# Reviewing a minibinder against a Morganellaceae Sel1 repeat protein

The site on this target, a Sel1 repeat-containing protein from Morganellaceae, posed a problem of mixed chemistry. Aromatic and aliphatic side chains lay among charged groups and exposed loop backbone, so a binder had to cover the oily parts without stranding the polar ones. All structures here were computed, as was every verdict on whether an edit strengthened, weakened or preserved binding; nothing was measured.

Target sequence, possibly one domain of the protein: MNIFIIKNNRIAFISLFLFLFQPIPSYSESPNKCFAGTKSFTVCESLAKQGDDEALLTLGYLYEAGLGVEKNTVAAEKIYQNLADKNNKEGFNLLARLKATQGKKEEAIRLYQKAIDLGSSAALYNLGIL

Starting binder, 63 residues: MSYPDQVAEQAEELAEFAKEKGYEIPEEIAAAYFISVFVRGEPLGDLTEEELEEIAKFIIEAQ

Co-folded model of the target and the binder:
């Protein structure tokens, strides 16, 4: 997330409403609930079992990268496919990136395009550098 | 890189930033942080020093 800073002396004079609309903090978008340092895999796994799709997506990343769990790209692919089947834009994006790393460029492009159509800015970037 | 380039690059950047400030943030924990942000669908833009410091503080307090 980009930092958004309002620098305007004139709007500082309208203090009551501007303090209700605080400047967007720099990179203030929190990690999802499953970030827990060294315990992230365990917490993400638990939340994913409870139906948290953000946690499920994160779990797929943890499997793909081998973070707190033995690396398992087959498990990651199944997770990304599951989320893509539910029209999760980042499920399509991550599945596309995984296909690209496997040399399946044409499939990756189709999957990136689907993620872009669903509003994924990350997929737009990833397609552009492909 | 073994996972999405943006996440890996930002994890390395944060770990180096922390080291320069005298902190130790394992790269794997930095990667878990950025993975957890990325899955919310937010683009991973360039990070300023202020952003790196805020993230480093958050990670240290979360541990």
């Amino acid at each position: 997330m980009n930092i958004f800073i309002i620098k305007n002396n004139r709007i500082a004079f309208i203090s009551l409403f501007l303090f209700l609309f605080q400047p967007i903090p720099s990179y203030s978008e929190s990690p999802n609930k499953c970030f827990a340092g060294t315990k992230s895999f365990t917490v993400c796994e638990s939340l994913a079992k409870q139906g948290d799709d953000e946690a499920l997506l994160t779990l797929g990343y943890l499997y793909e990268a081998g973070l707190g769990v033995e690396k398992n790209t087959v498990a990651a692919e199944k997770i990304y496919q599951n989320l893509a089947d539910k029209n999760n834009k980042e499920g399509f994006n991550l599945l596309a990136r995984l296909k690209a790393t496997q040399g399946k460029k044409e499939e990756a492009i189709r999957l990136y395009q689907k993620a872009i159509d669903l509003g994924s800015s990350a997929a737009l970037y990833n397609l552009g550098i492909l | 890189m073994s996972y999405p380039d943006q996440v890996a690059e930002q994890a390395e950047e944060l770990a180096e930033f922390a080291k320069e400030k005298g902190y130790e943030i394992p790269e794997e924990i930095a990667a878990a942080y950025f993975i957890s942000v990325f899955v919310r669908g937010e683009p991973l833009g360039d990070l300023t020093e202020e952003e790196l410091e805020e993230i480093a503080k958050f990670i240290i307090e979360a541990q």

The starting binder met the target mainly through its second helix, helped by its third helix and loops. Each design was made from, and compared with, the best one up to that point, called the current lead.

## 1. A32L, F38A and A62V

Predicted affinity increased with A32L, F38A and A62V, and this design became the current lead. In helix 2, alanine 32 had touched only target F35, whereas leucine also reached target S40, L62 and L67. In helix 3, valine 62 met target F35 and A36, where alanine had made no lasting contact. F38A gave up packing against target L94 and A122, and the binder shifted. Fuller coverage around target F35 plausibly outweighed that loss, though the edits' shares could not be separated here.

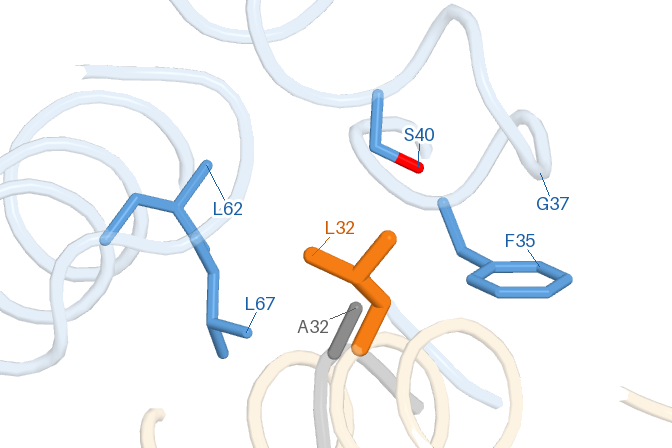
A32L near target F35, S40, L62 and L67, with the old side chain gray, the new one orange and target residues blue. Throughout, dashed lines are the polar contacts of just the one model drawn; the description keeps to bonds found in a majority of the models.

## 2. S36R and L44F

S36R with L44F was predicted to weaken binding. Serine 36, in helix 2, had hydrogen-bonded to target N32, backbone to backbone included. Arginine instead lay against target Y27 and bonded to the backbone of target E29 and S30, while the loop phenylalanine only grazed target Y27. The binder moved, and its L32 lost target L62. The new bonds apparently did not repay the disturbed fit.

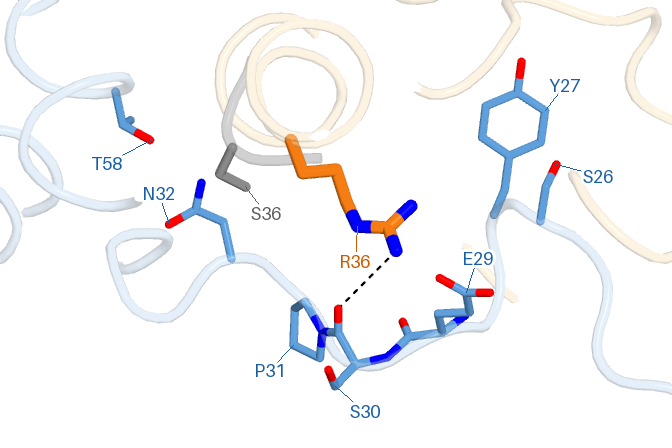
S36R beside target Y27, E29, S30 and N32.

## 3. E50L

Computed binding stayed about level with E50L, which was not kept. The helix 3 glutamate had no persistent target contact, and leucine merely brushed target S26. An oily side chain this peripheral probably had little to bury.

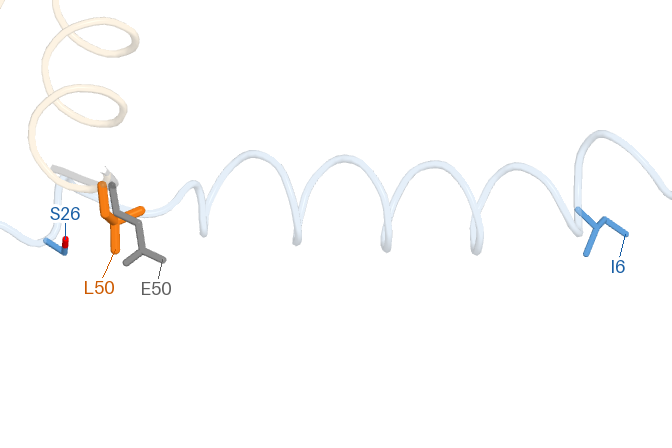
E50L with target I6 and S26.

## 4. V37S, E50K and I55Y

V37S, E50K and I55Y together were expected to hurt greatly, and no reliable complex was predicted. In the current lead, valine 37 in helix 2 rested on target Y27 and P31, isoleucine 55 in helix 3 also met target Y27, and glutamate 50 was free. Serine offered less nonpolar surface and tyrosine needed more room, so either may have spoiled that packing.

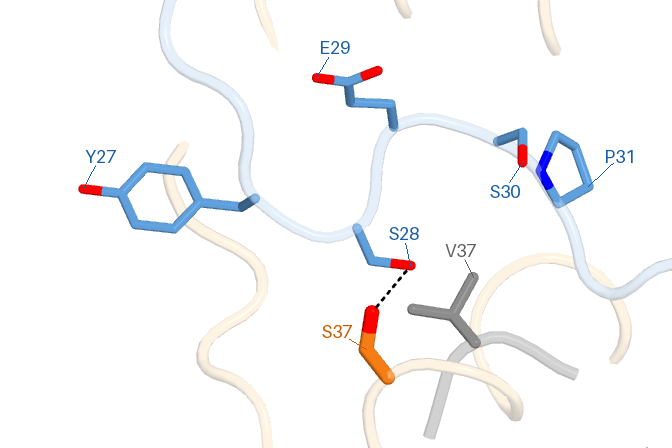
V37S near target Y27, S30 and P31.

## 5. V39Q

With V39Q, computed binding went down. The helix 2 valine had fitted against target L57, T58 and Y61. Glutamine kept only target L57 of these and reached toward target E54 and E90. The binder shifted, and its Y3 and P4 lost contacts. A compact nonpolar group seemed to suit this patch better than a long polar one.

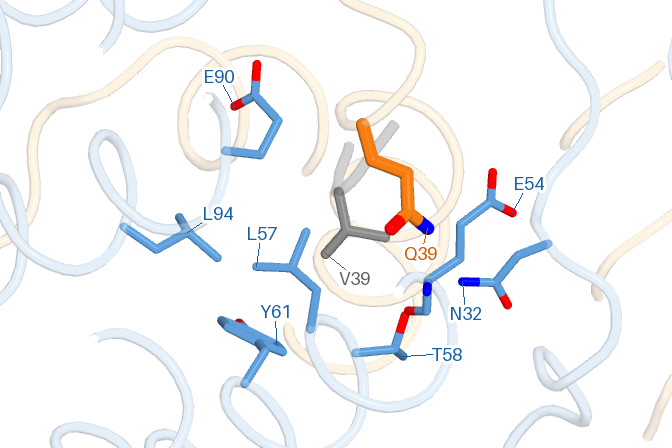
V39Q among target E54, L57, T58, Y61 and E90.

## 6. V7F, S36H and V39Q

The model found V7F, S36H and V39Q far less likely to bind and could not place the binder with confidence. Valine 7 in helix 1 had only skimmed target Y61, while serine 36 had bonded to target N32. Since V39Q alone had cost less, one or both new rings probably added to the damage, perhaps by crowding.

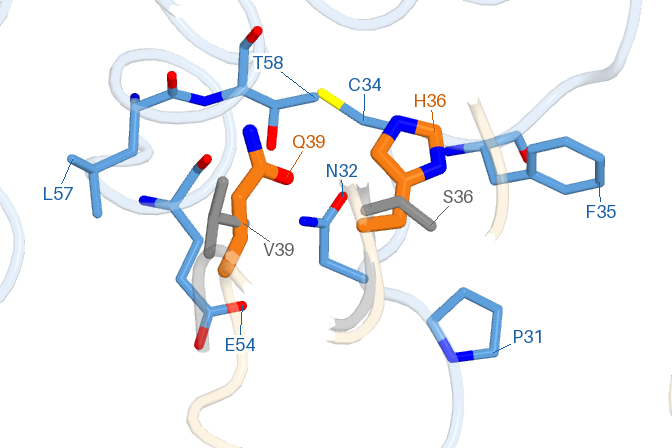
V39Q and S36H laid onto the earlier pose, near target N32, F35, L57 and T58.

## 7. I35Q and E42I

I35Q and E42I were predicted to strengthen binding, and both passed into the current lead. Glutamine 35 in helix 2 kept isoleucine's contact with target Y61 and added target L94. Loop glutamate 42 had sat close to target E29, like charge against like; isoleucine removed that repulsion and rested on target S30.

The binder also shifted, trading earlier contacts of its Y3 and P4 for new ones: its P4 met target I129, its D5 formed a salt bridge with target R97, and its E9 hydrogen-bonded to target Y125. Charge relief was a plausible cause of the gain, but neither edit was tested alone.

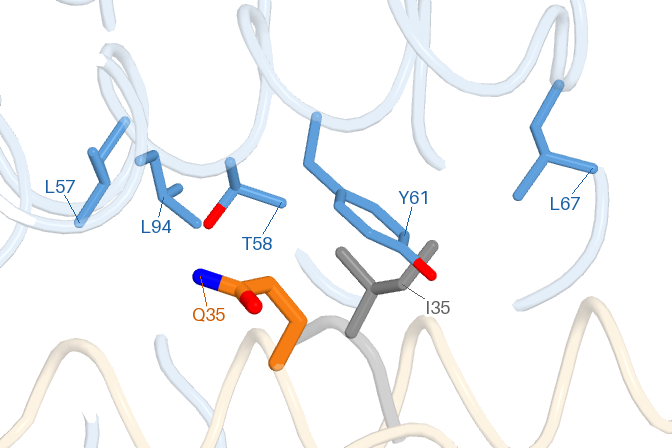
I35Q with target T58, Y61 and L94.

## 8. E51F

Predicted affinity fell sharply with E51F, and no dependable pose emerged. The helix 3 glutamate had lain against target Y27. Phenylalanine might have stacked on that ring, and the contacts did not explain why it fared so poorly.

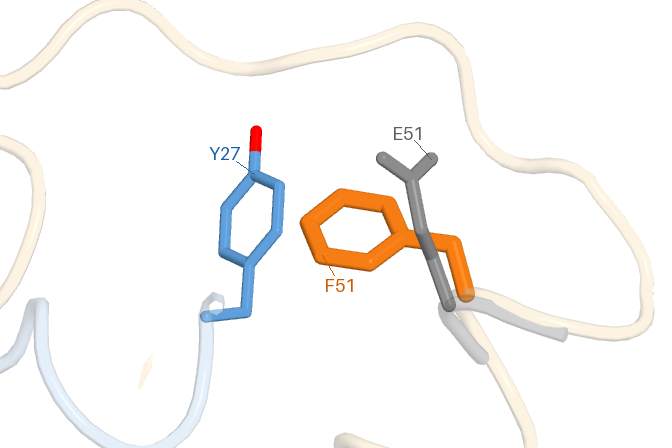
E51F laid onto the earlier pose beside target Y27.

## 9. P4R

P4R was expected to hurt badly, leaving the binder's placement uncertain. Proline 4, in the N-terminal loop, had packed against target I129. Arginine removed a backbone restraint and introduced positive charge near target R97, either of which could have unsettled this end of the interface.

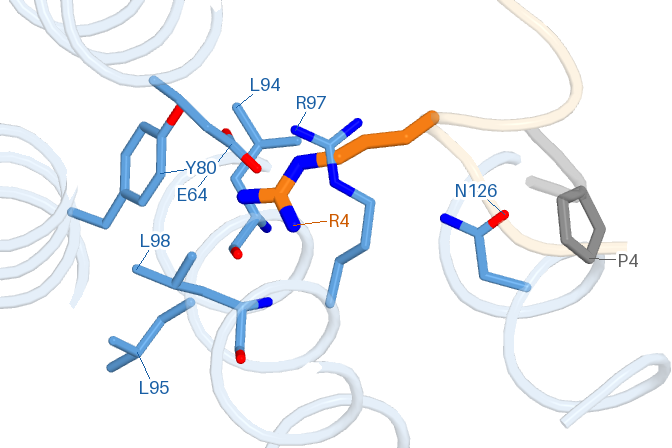
P4R laid onto the earlier pose near target L94, R97, L98 and N126.

## 10. F58A

Computed binding dropped steeply with F58A, which yielded no credible complex. The helix 3 phenylalanine had spanned target S28, P31 and F35. Aromatic rings pack well against proline and each other, and a methyl group presumably left that surface uncovered.

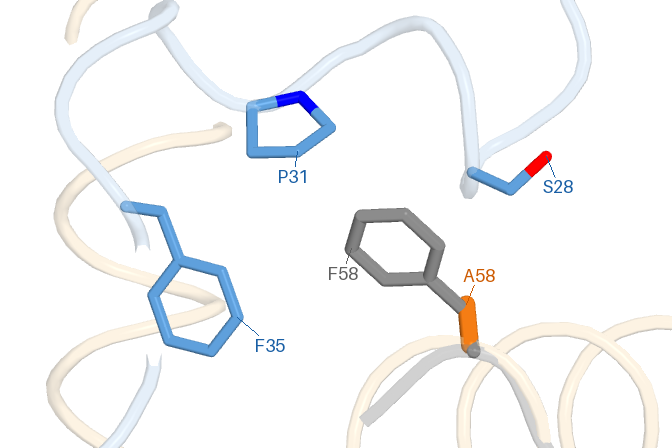
F58A laid onto the earlier pose with target S28, P31 and F35.

## 11. V62A

Restoring the original alanine with V62A was predicted to weaken binding greatly. Valine had packed against target F35 and A36, whereas alanine only grazed these and target G37. Binder R40 also lost a hydrogen bond to the backbone of target E29. Valine's two extra carbons apparently mattered, suggesting that A62V had contributed in design 1.

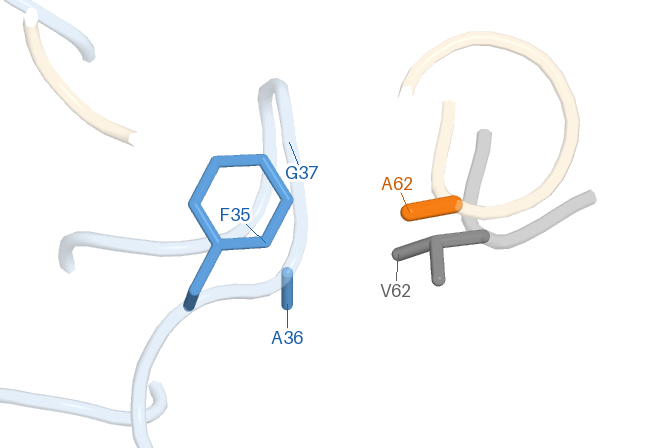
V62A facing target F35, A36 and G37.

## 12. Y33I, R40I and I42L

By the model, Y33I, R40I and I42L made binding much less likely, with no trustworthy pose. In helix 2, tyrosine 33 had covered target Y27, P31 and F35 and bonded to the backbone of target Y27. Arginine 40 had paired with target E54 and hydrogen-bonded to the backbone of target E29, S30 and P31. Isoleucine could supply none of those polar bonds, a likelier cause than the mild swap at position 42, beside target S30.

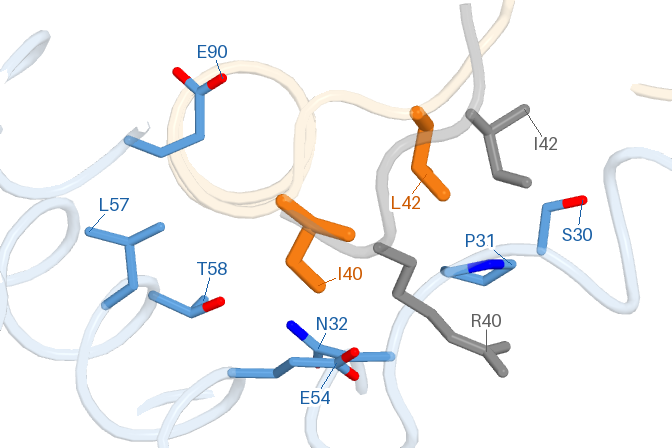
R40I and I42L laid onto the earlier pose near target S30, P31, N32 and E54.

## 13. E54S and V62I

A large decrease in predicted affinity followed E54S and V62I, and the complex could not be modelled confidently. Binder glutamate 54, in helix 3, had hydrogen-bonded to target S26, which serine may have been too short to reach. Isoleucine may also have overfilled valine's place against target F35 and A36. The two effects could not be told apart.

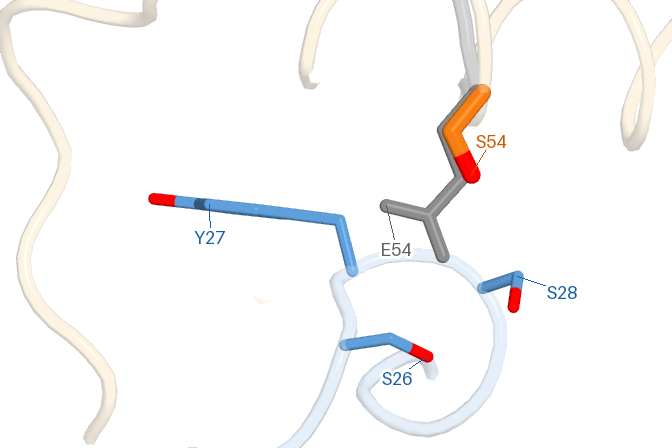
E54S laid onto the earlier pose with target S26, Y27 and S28.

## 14. L47K

Computed binding rose sharply with L47K, and this design took over as the current lead. The loop leucine had rested on target Y27; lysine instead formed a salt bridge with target E29. Elsewhere, binder Y3 gained target T101 and binder Q6 bonded to target N126, while binder Y33 let go of target Y27. As a lone edit, it strongly suggested that a charge partner for target E29 was worth more than leucine's packing.

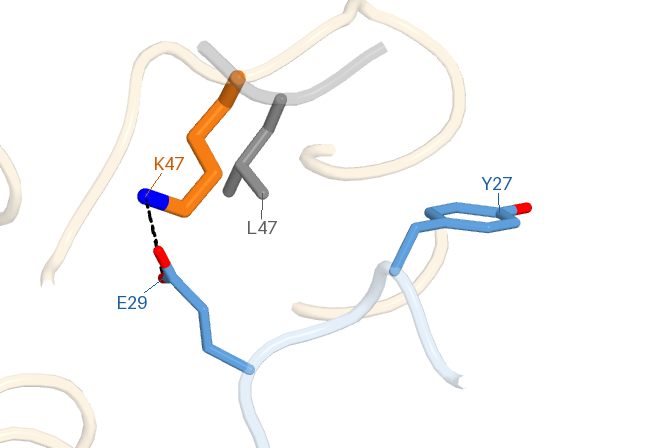
L47K with target Y27 and E29.

## 15. E28D, V37R and E51R

E28D, V37R and E51R were expected to hurt considerably. Aspartate 28 in helix 2 still touched target L67, and arginine 37 kept valine's contacts with target E29, S30 and P31. Arginine 51 left target Y27 to pair with target E29, while binder K47 lost its salt bridge and binder G45 its backbone bond to that glutamate. The added positive charges seemed to displace a good arrangement rather than reinforce it.

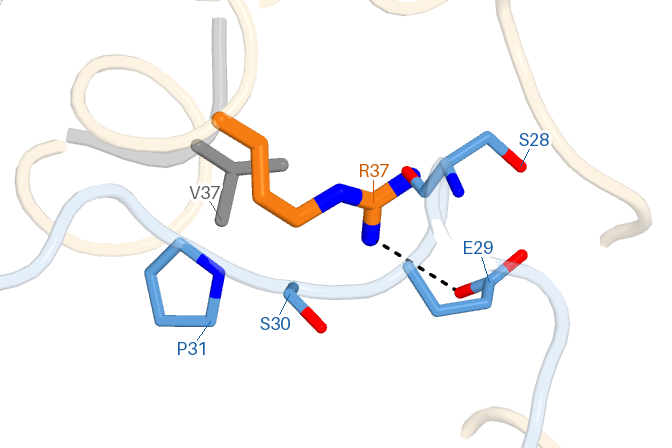
V37R against target E29, S30 and P31.

## 16. Y3H, E28K and A38N

Predicted affinity decreased greatly with Y3H, E28K and A38N, and no firm pose was found. Loop tyrosine 3 had touched target T101, glutamate 28 had leaned on target L67, and alanine 38 had scarcely reached target E90. These modest contacts did not single out a cause.

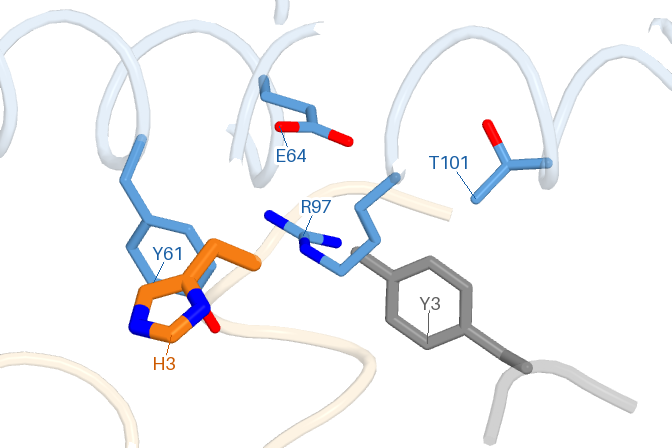
Y3H laid onto the earlier pose near target Y61, R97 and T101.

## 17. I29F and A31G

The pair I29F and A31G was predicted to weaken binding severely, leaving no convincing complex. Isoleucine 29 had fitted against target F35 and G37, where a rigid ring may have been too bulky. Alanine 31 had hardly touched target Y61, but glycine could have loosened helix 2, which carried both positions.

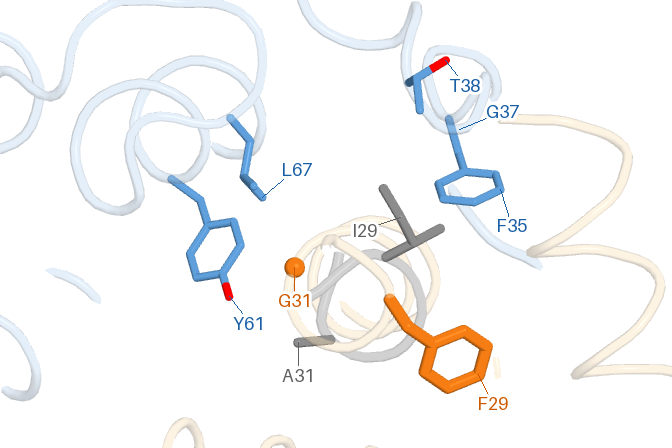
I29F and A31G laid onto the earlier pose near target F35, G37 and Y61.

## 18. I59F

With I59F, the binder was far less likely to bind, by the model, and had no reliable pose. The helix 3 isoleucine was one of several side chains surrounding target F35. A larger ring probably could not fit into that already crowded group.

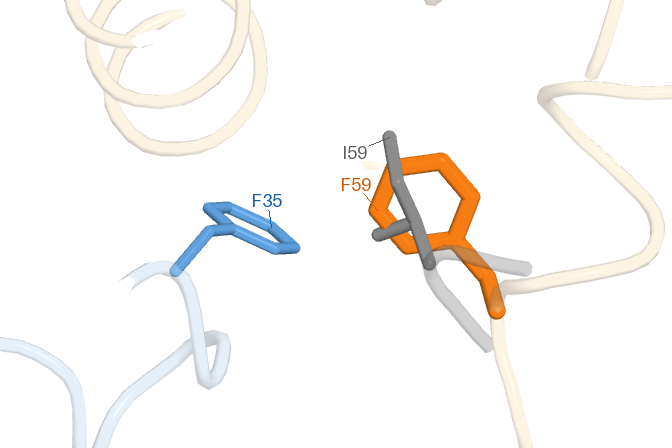
I59F laid onto the earlier pose beside target F35.

## 19. D5E and S36Y

Computed binding went far down with D5E and S36Y, and the binder adopted a different pose. Loop aspartate 5 had formed a salt bridge with target R97, but glutamate held no lasting contact. Tyrosine 36 gave up serine's bonds to target N32, packing instead on target F35, T58 and Y61 and hydrogen-bonding to target T58. Its bulk may have forced the move, so the lost bridge could not be blamed on D5E alone.

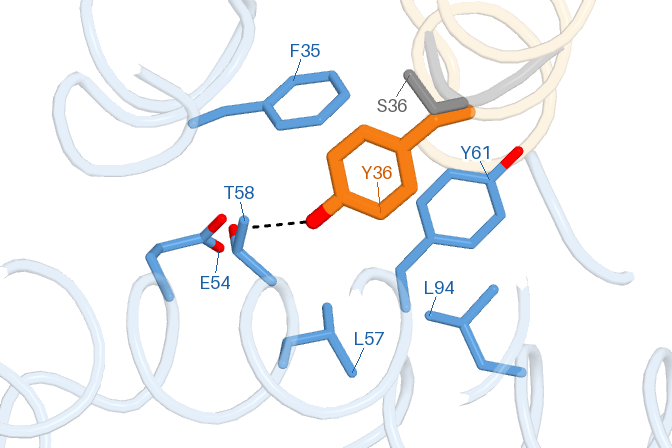
S36Y with the old binder laid onto the new pose, near target F35, T58 and Y61.

## The best design and what this target wants

Design 14 was the best overall, carrying A32L, I35Q, F38A, E42I, L47K and A62V. Its interface was predicted with confidence, and its computed binding was far better than that of the starting binder.

Final sequence: MSYPDQVAEQAEELAEFAKEKGYEIPEEIAALYFQSVAVRGIPLGDKTEEELEEIAKFIIEVQ

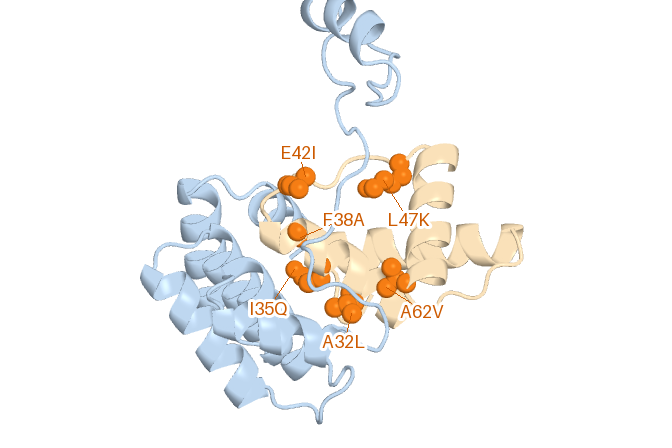
The final complex, with the target pale blue, the binder pale orange and side chains that differ from the start shown as orange spheres.

The predictions favored a closely fitted nonpolar shell around target P31 and F35, built from binder I29, L32, Y33, V37, F58, I59 and V62. Size mattered in both directions: position 58 needed its ring and position 62 more than alanine, while position 59 preferred isoleucine to a ring. Beside target L57, binder position 39 favored valine over glutamine.

Around that shell, the predictions favored specific polar partners. Binder K47 paired with target E29, with nearby position 42 uncharged. Binder R40 engaged target E54 and the loop backbone, and a small S36 bonded to target N32. At the N-terminal end, binder D5 and E9 met target R97 and Y125, and proline was preferred to arginine at position 4.

The changes to avoid, by these predictions, were phenylalanine at binder position 51, bulk at position 36, and either an acid or an excess of arginines near target E29. Apart from position 51, those warnings rested on combined edits and were correspondingly less certain.